Substitutions in a minibinder against 4'-phosphopantetheinyl transferase

The target is a bacterial 4'-phosphopantetheinyl transferase: MTVLPSGGPPSAGSSSRTALPLLIGPTMPDPGDPAWSAWLTDAERAYAAGRRRAAEHLAARRLAKLAALRALDWPGEPPWSDLAVERPGGGRPVLRLGGGLADWCAGQGLGAPGISLTHAAGHAAALAWLAPGEQR

The starting design is a minibinder of 66 residues: MSEEELYSAIMRNSEDPNSFVRIRVVKRDGEYFAEVYDENGKLLGIRKYSKRAARRFIKELKMLQQ

Backbone model:
Amino acid sequence: MTVLPSGGPPSAGSSSRTALPLLIGPTMPDPGDPAWSAWLTDAERAYAAGRRRAAEHLAARRLAKLAALRALDWPGEPPWSDLAVERPGGGRPVLRLGGGLADWCAGQGLGAPGISLTHAAGHAAALAWLAPGEQR
Amino acid sequence: MSEEELYSAIMRNSEDPNSFVRIRVVKRDGEYFAEVYDENGKLLGIRKYSKRAARRFIKELKMLQQ
């Protein structure tokens, strides 16, 4: 008689965490809404405030952080203050990790996820990925 | 032994026109993968998908292309 585990956690089944998370979502209409400060740094908000379609830039950055956390399989509440989207030299956006998130990634042998972001027509999208040797 | 490209897409960086990634969804030896390459063809990321997740990802990529 084969004994199967019982009373344990649910089977993993067909659950798959998206390793290349692509998140697409609408922008919030008000780029001045104070709620943005819960997700984005002052620098990110200042960057968006200087641009046309500010809400699209804000949404793209929030989605990039969420996509990156999903790629990392982060277990818990997003550590928003440990994530920042930057544009070194005014070029391709990159994700910077700080604080406890950076330490957690280092302990897992992970670097900052790659990100790509785009926006158009009141929507934003972000893709995140881990380097090939960092996949779990 | 075989590889079939199911879909390919380009995601351009809206904030830097010289920057993009190329995304490929492939079926390789009965397994499904999504791959991300930079504009120079360097592999940036690769992950294994279930069949259902791969088809959903293709649908999302098609939405992005429009």

The site on the target includes a largely hydrophobic surface formed by Leu20, Leu22, Leu127 and Trp129, along with the strand from Ser116 to His119. Its more polar part includes Tyr47, His57 and Arg61 in helices, and Arg51, Arg87 and Arg92 in loops. Every structure and binding effect here is computed, and none is measured. Each mutant is made from the running best and compared with it.

1. Q: Tell me if Y49K compromises predicted binding. A: It doesn't; it strengthens it. In a binder loop, Tyr49 hydrogen-bonds to the backbone of target Leu20, whereas Lys49 bonds to that of Ala19. Binder Arg47 also gains a hydrogen bond to the backbone of target Arg136, while binder Val21 loses contact with target Trp129. The flexible lysine may suit this stretch of target backbone better than a rigid ring does. Y49K is carried forward.

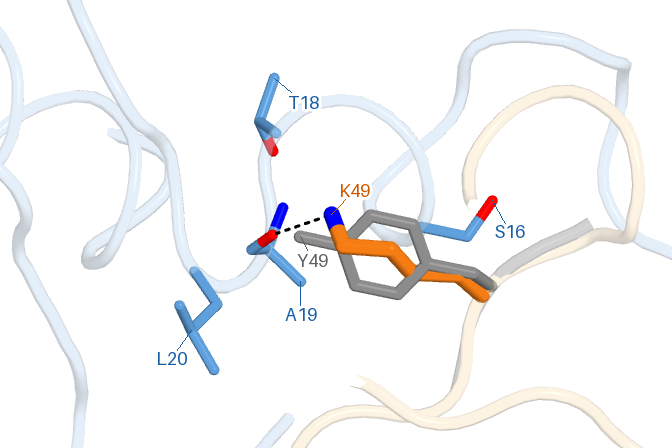
Y49K, with the old side chain in gray, the new one in orange, and target Ser16, Thr18, Ala19 and Leu20 in blue. Throughout, dashed lines are the polar contacts of just the one model drawn; the text counts only contacts that most of the models share.

2. Q: How does F20Y alter the way the binder recognises the target? A: Predicted recognition is essentially unchanged. Phe20, on the binder's second strand, only grazes target Arg92, and tyrosine does the same. The added hydroxyl finds no partner on the target, so the running best keeps Phe20.

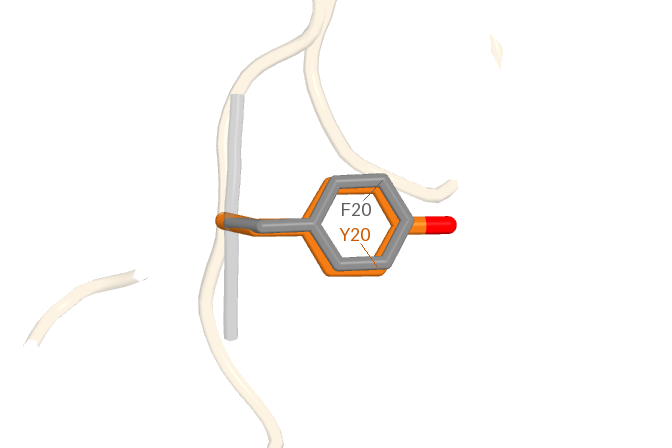
F20Y, with no target residue near enough to be drawn.

3. Q: Is it true that N13D would leave binding to the target unaffected? A: No, binding is predicted to rise. Asn13, in a binder loop, merely brushes target Arg92, Pro93 and Leu117, but Asp13 forms a salt bridge with target Arg87. Binder Glu15 also gains a hydrogen bond to target His119. Some contacts go: binder Ser14 no longer rests against target Thr118, the Glu15 backbone releases target Arg87, and binder Arg47 releases target Arg136. Adding a complementary charge with almost no change in size probably outweighs these losses. N13D joins Y49K in the running best.

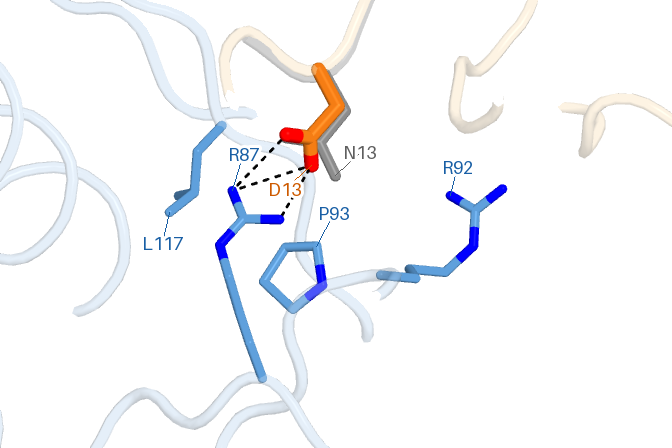
N13D, shown with target Arg87, Arg92, Pro93 and Leu117.

4. Q: Tell me if L44Q compromises binding. A: No, predicted binding is intact. Leu44, on the binder's fourth strand, lies against target Trp129. Gln44 keeps that contact and adds a hydrogen bond to the tryptophan through its own backbone. The extra bond brings no clear advantage, and Leu44 stays.

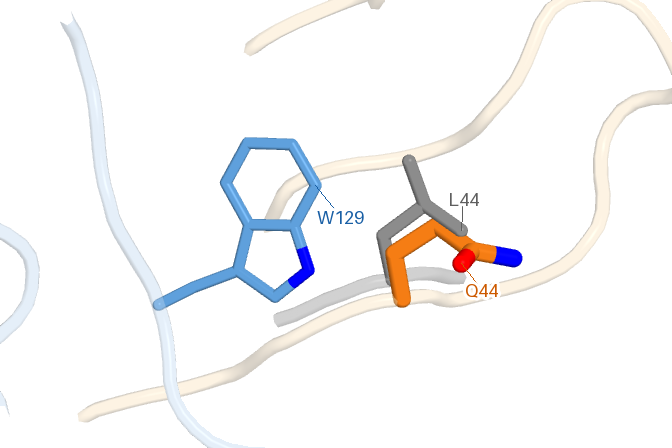
L44Q beside target Trp129.

5. Q: How does E39K alter recognition of the target? A: Modelled recognition stays about the same. Glu39, in a binder loop, forms a salt bridge with target Arg92, while Lys39 finds no lasting partner. The backbone of binder Phe20 also loses its hydrogen bond to Arg92. These links seem to contribute little, perhaps because water competes well for them. The substitution is not kept.

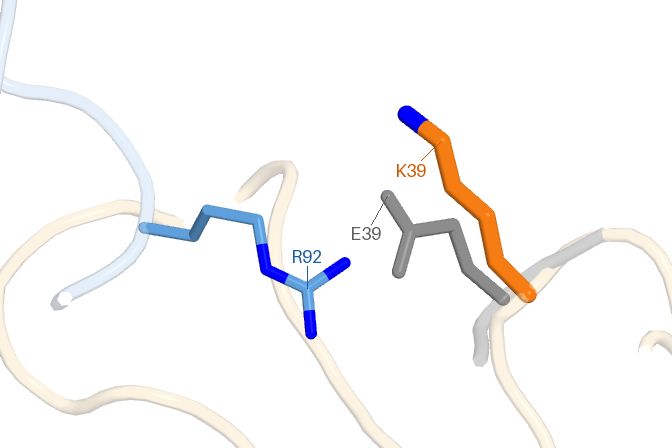
E39K, shown with target Arg92.

6. Q: Is it true that F20W would leave binding unaffected? A: Yes, predicted binding is essentially unaffected. In the running best, binder Phe20 hydrogen-bonds to target Arg92 through its backbone, and Trp20 does likewise. A backbone contact needs no particular ring, which may be why phenylalanine, tyrosine and tryptophan fare alike. Phe20 remains.

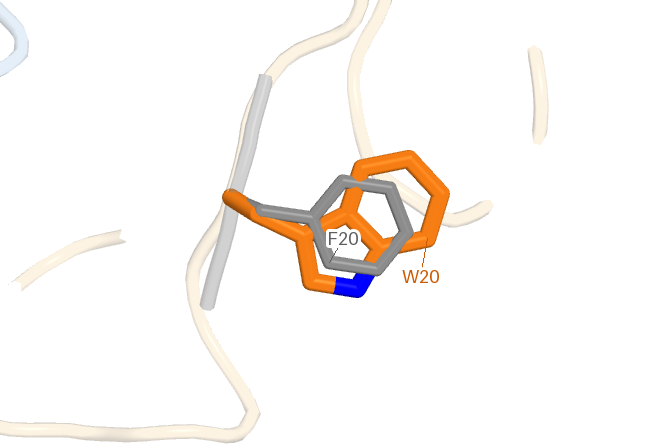
F20W, with no target residue within drawing range.

7. Q: Tell me if E15D compromises binding. A: No, computed binding holds about level. Binder Glu15 reaches from its loop to hydrogen-bond with target Tyr47, His57 and His119, lies against Tyr47, His57 and Arg87, and forms salt bridges with Arg61 and Arg87. The shorter Asp15 retains only the Tyr47 hydrogen bond and the Arg87 contacts. A negative charge in this basic pocket may therefore matter more than the full network. The running best keeps Glu15.

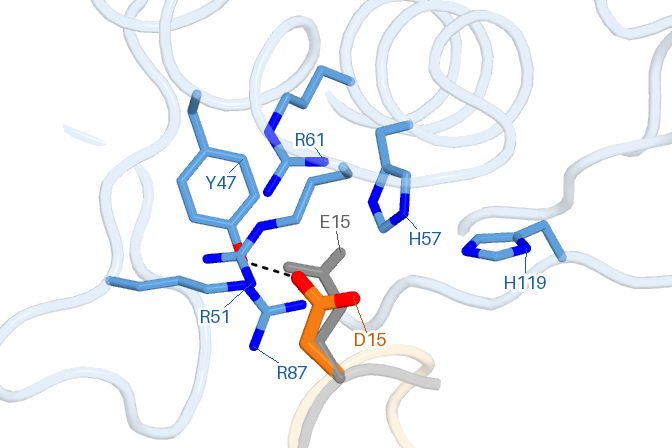
E15D among target Tyr47, Arg51, His57, Arg61, Arg87 and His119.

8. Q: How does L44E alter the way the binder recognises the target? A: Recognition is predicted to be much the same. Glu44 leans on target Trp129 as leucine does. Binder Ser19 gains contact with target Arg92, while the backbone of binder Phe20 loses its bond to it. Leucine, glutamine and glutamate all offer a short hydrocarbon stretch, which may be enough for the tryptophan. Leu44 is retained.

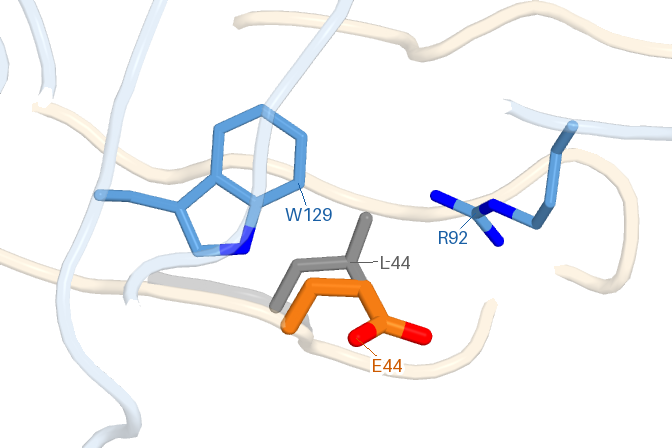
L44E, shown with target Arg92 and Trp129.

9. Q: Is it true that V21P would leave binding unaffected? A: No, predicted binding drops. Val21, on the binder's second strand, sits against target Ser116, which Pro21 scarcely reaches. Hydrogen bonds from binder Ser14, Glu15 and Phe20 to target Thr118, His119 and Arg92, respectively, disappear, although binder Glu60 and Leu64 gain contacts with target Leu22 and Ile24. Proline restricts the backbone and lacks an amide hydrogen, so it plausibly distorts the strand. Val21 stays.

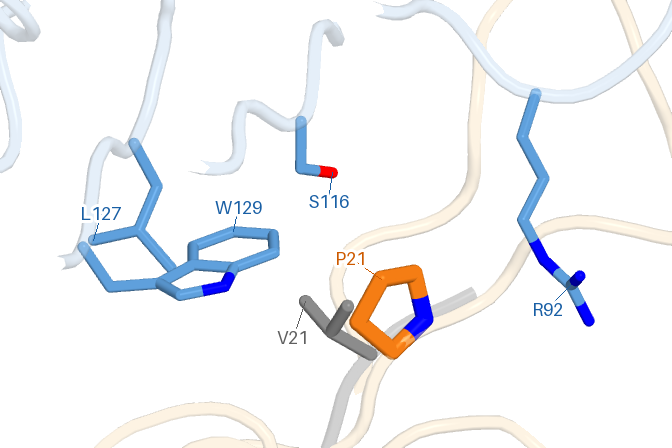
V21P, shown with target Arg92, Ser116, Leu127 and Trp129.

10. Q: Tell me if R12M compromises binding. A: No, binding is expected to remain intact. Arg12, on the binder's first strand, hydrogen-bonds to target Thr118 through its backbone, and Met12 preserves that bond. As at binder position 20, the main chain seems to do the work. The running best keeps Arg12.

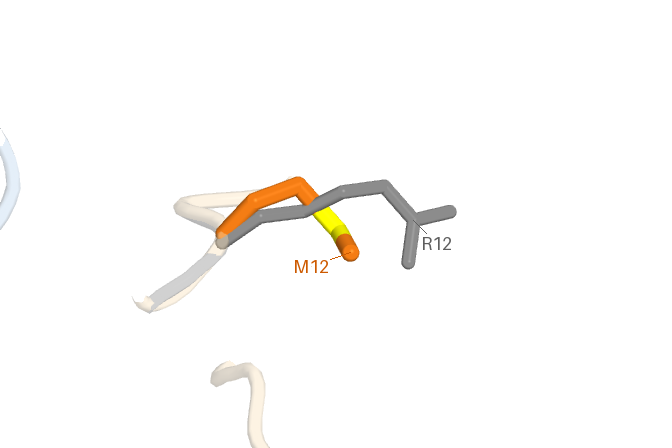
R12M, with no target residue close enough to appear.

11. Q: How does G45I alter recognition of the target? A: Predicted recognition worsens. Gly45, on the binder's fourth strand, lightly meets target Leu20, Trp129, Leu130 and Pro132. Ile45 presses on Trp129, and binder Met11 gains contact with target Leu22, but binder Ser14 loses its hydrogen bonds to target Thr118 and His119, as does binder Glu15 to His119. A branched side chain may act as a wedge where glycine lets the surfaces approach. Gly45 is kept.

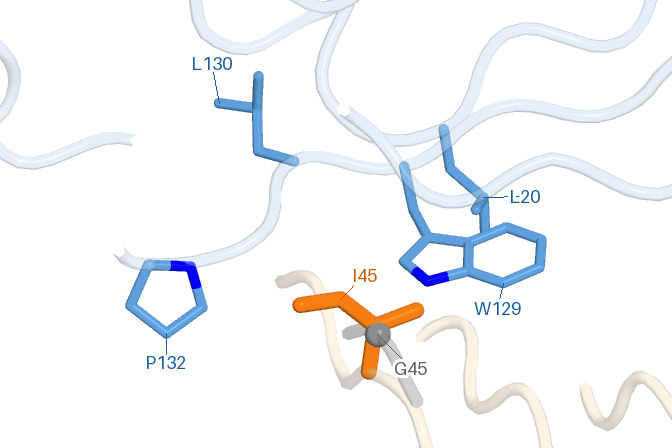
G45I among target Leu20, Trp129, Leu130 and Pro132.

12. Q: Is it true that E15R would leave binding to the target unaffected? A: No, predicted binding falls sharply. Binder Glu15's contacts with target Tyr47, His57, Arg61, Arg87 and His119 vanish, and Arg15 sits near the like charge of target Arg51. Binder Ser14 also loses its hold on target Thr118 and His119, while binder Leu64 gains contact with target Ile24 and Ala125. Since aspartate is tolerated here, charge reversal is the likely cause, perhaps aggravated by bulk. Glu15 stays.

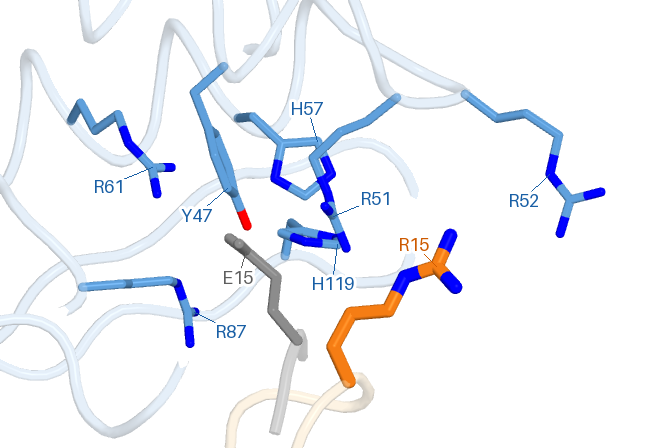
E15R among target Tyr47, Arg51, Arg52, His57, Arg61, Arg87 and His119.

13. Q: Tell me if S14R compromises binding. A: No, modelled binding is about the same. Like serine at this binder loop position, Arg14 hydrogen-bonds to target Thr118 and the backbone of His119, and rests against that histidine. Binder Glu15 loses its bond to His119 at no evident cost. There appears to be room for a long polar side chain, but no reward, so Ser14 remains.

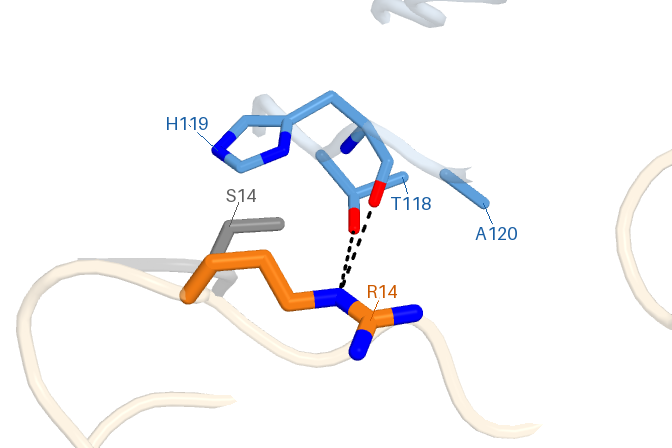
S14R beside target Thr118, His119 and Ala120.

14. Q: How does L61V alter the way the binder recognises the target? A: Computed recognition hardly changes. Leu61, on the binder's helix, lies against target Leu22, which the shorter valine only skims. Binder Leu64 and Ser14 settle against target Ile24 and Thr118, respectively, and may compensate. The same Ser14 and Glu15 hydrogen bonds break as in G45I, so their loss alone does not explain that mutant's decline. Leu61 is retained.

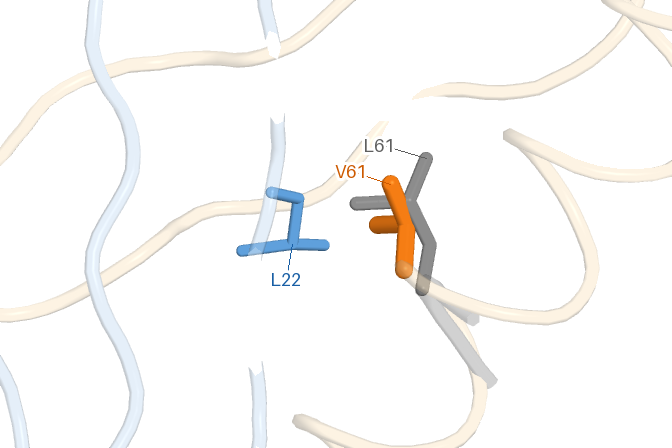
L61V, shown with target Leu22.

15. Q: Is it true that D16E would leave binding unaffected? A: Yes, the prediction is essentially unchanged. Asp16, in a binder loop, rests on target Gly91, whereas Glu16 makes only glancing contact with target Arg87 and Gly90. The charge is conserved, and the fit against Gly91 seems dispensable. The running best keeps Asp16.

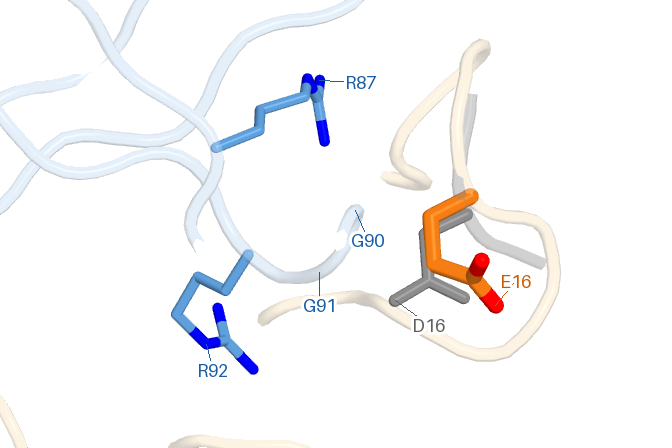
D16E, shown with target Arg87, Gly90, Gly91 and Arg92.

16. Q: Tell me if M11E compromises binding. A: Yes, predicted binding is compromised. Met11, on the binder's first strand, nestles among target Ser116, Leu117, Thr118, Ala125, Ala126 and Leu127, while Glu11 keeps only a faint contact with Thr118. Binder Ser14 trades its hydrogen bonds with target Thr118 and His119 for others with Arg87 and Leu117, and binder Glu15 loses its bond to His119. Burying a carboxylate without a counter-charge is costly, which probably keeps glutamate out of methionine's place. Met11 stays.

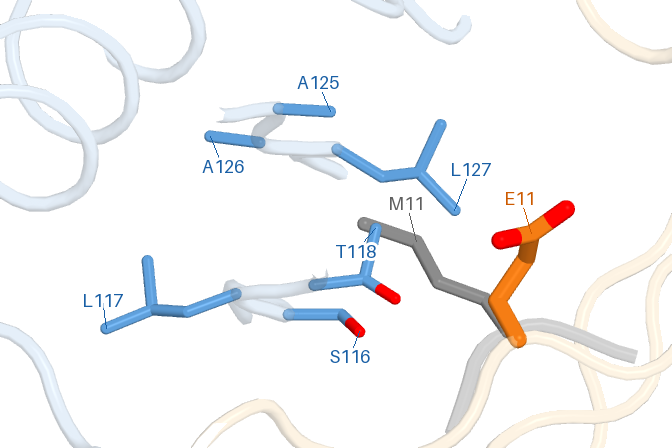
M11E, shown with target Ser116, Leu117, Thr118, Ala125, Ala126 and Leu127.

The overall best design is N13D/Y49K. It is predicted to bind far better than the start, and its interface is modelled with confidence.

Its sequence is: MSEEELYSAIMRDSEDPNSFVRIRVVKRDGEYFAEVYDENGKLLGIRKKSKRAARRFIKELKMLQQ

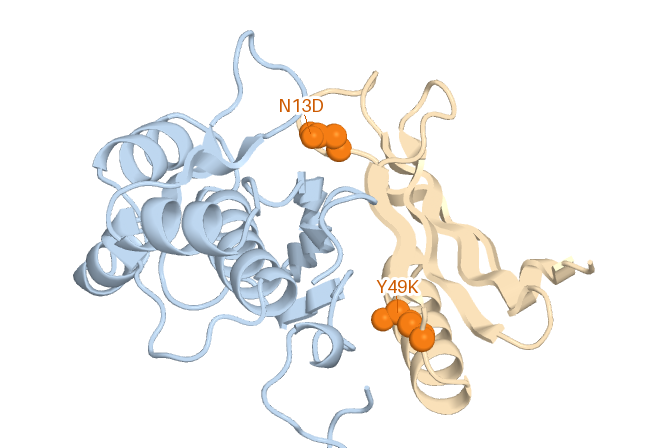
The whole final complex, with the target in pale blue, the binder in pale orange and the N13D/Y49K side chains as orange spheres.

What does this target want from a binder? The predictions favor an acidic loop facing its arginines: binder Asp13 for target Arg87, and glutamate or aspartate at binder position 15 for the pocket around target Tyr47, Arg61 and Arg87. They also prefer lysine to tyrosine at binder position 49, beside the backbone of target Ala19. Against the target's strands, they favor the binder's hydrophobic Met11 and Val21, with tiny Gly45 near target Trp129. Binder Ile23, Val36 and Phe57 cover more of this surface, though no mutant tests them.

Binder positions 12, 14, 16, 20, 39, 44 and 61 accept the substitutions tried without clear predicted gain. The predictions argue against a carboxylate at binder position 11, proline at 21, a bulky side chain at 45 and, most strongly, a positive charge at 15.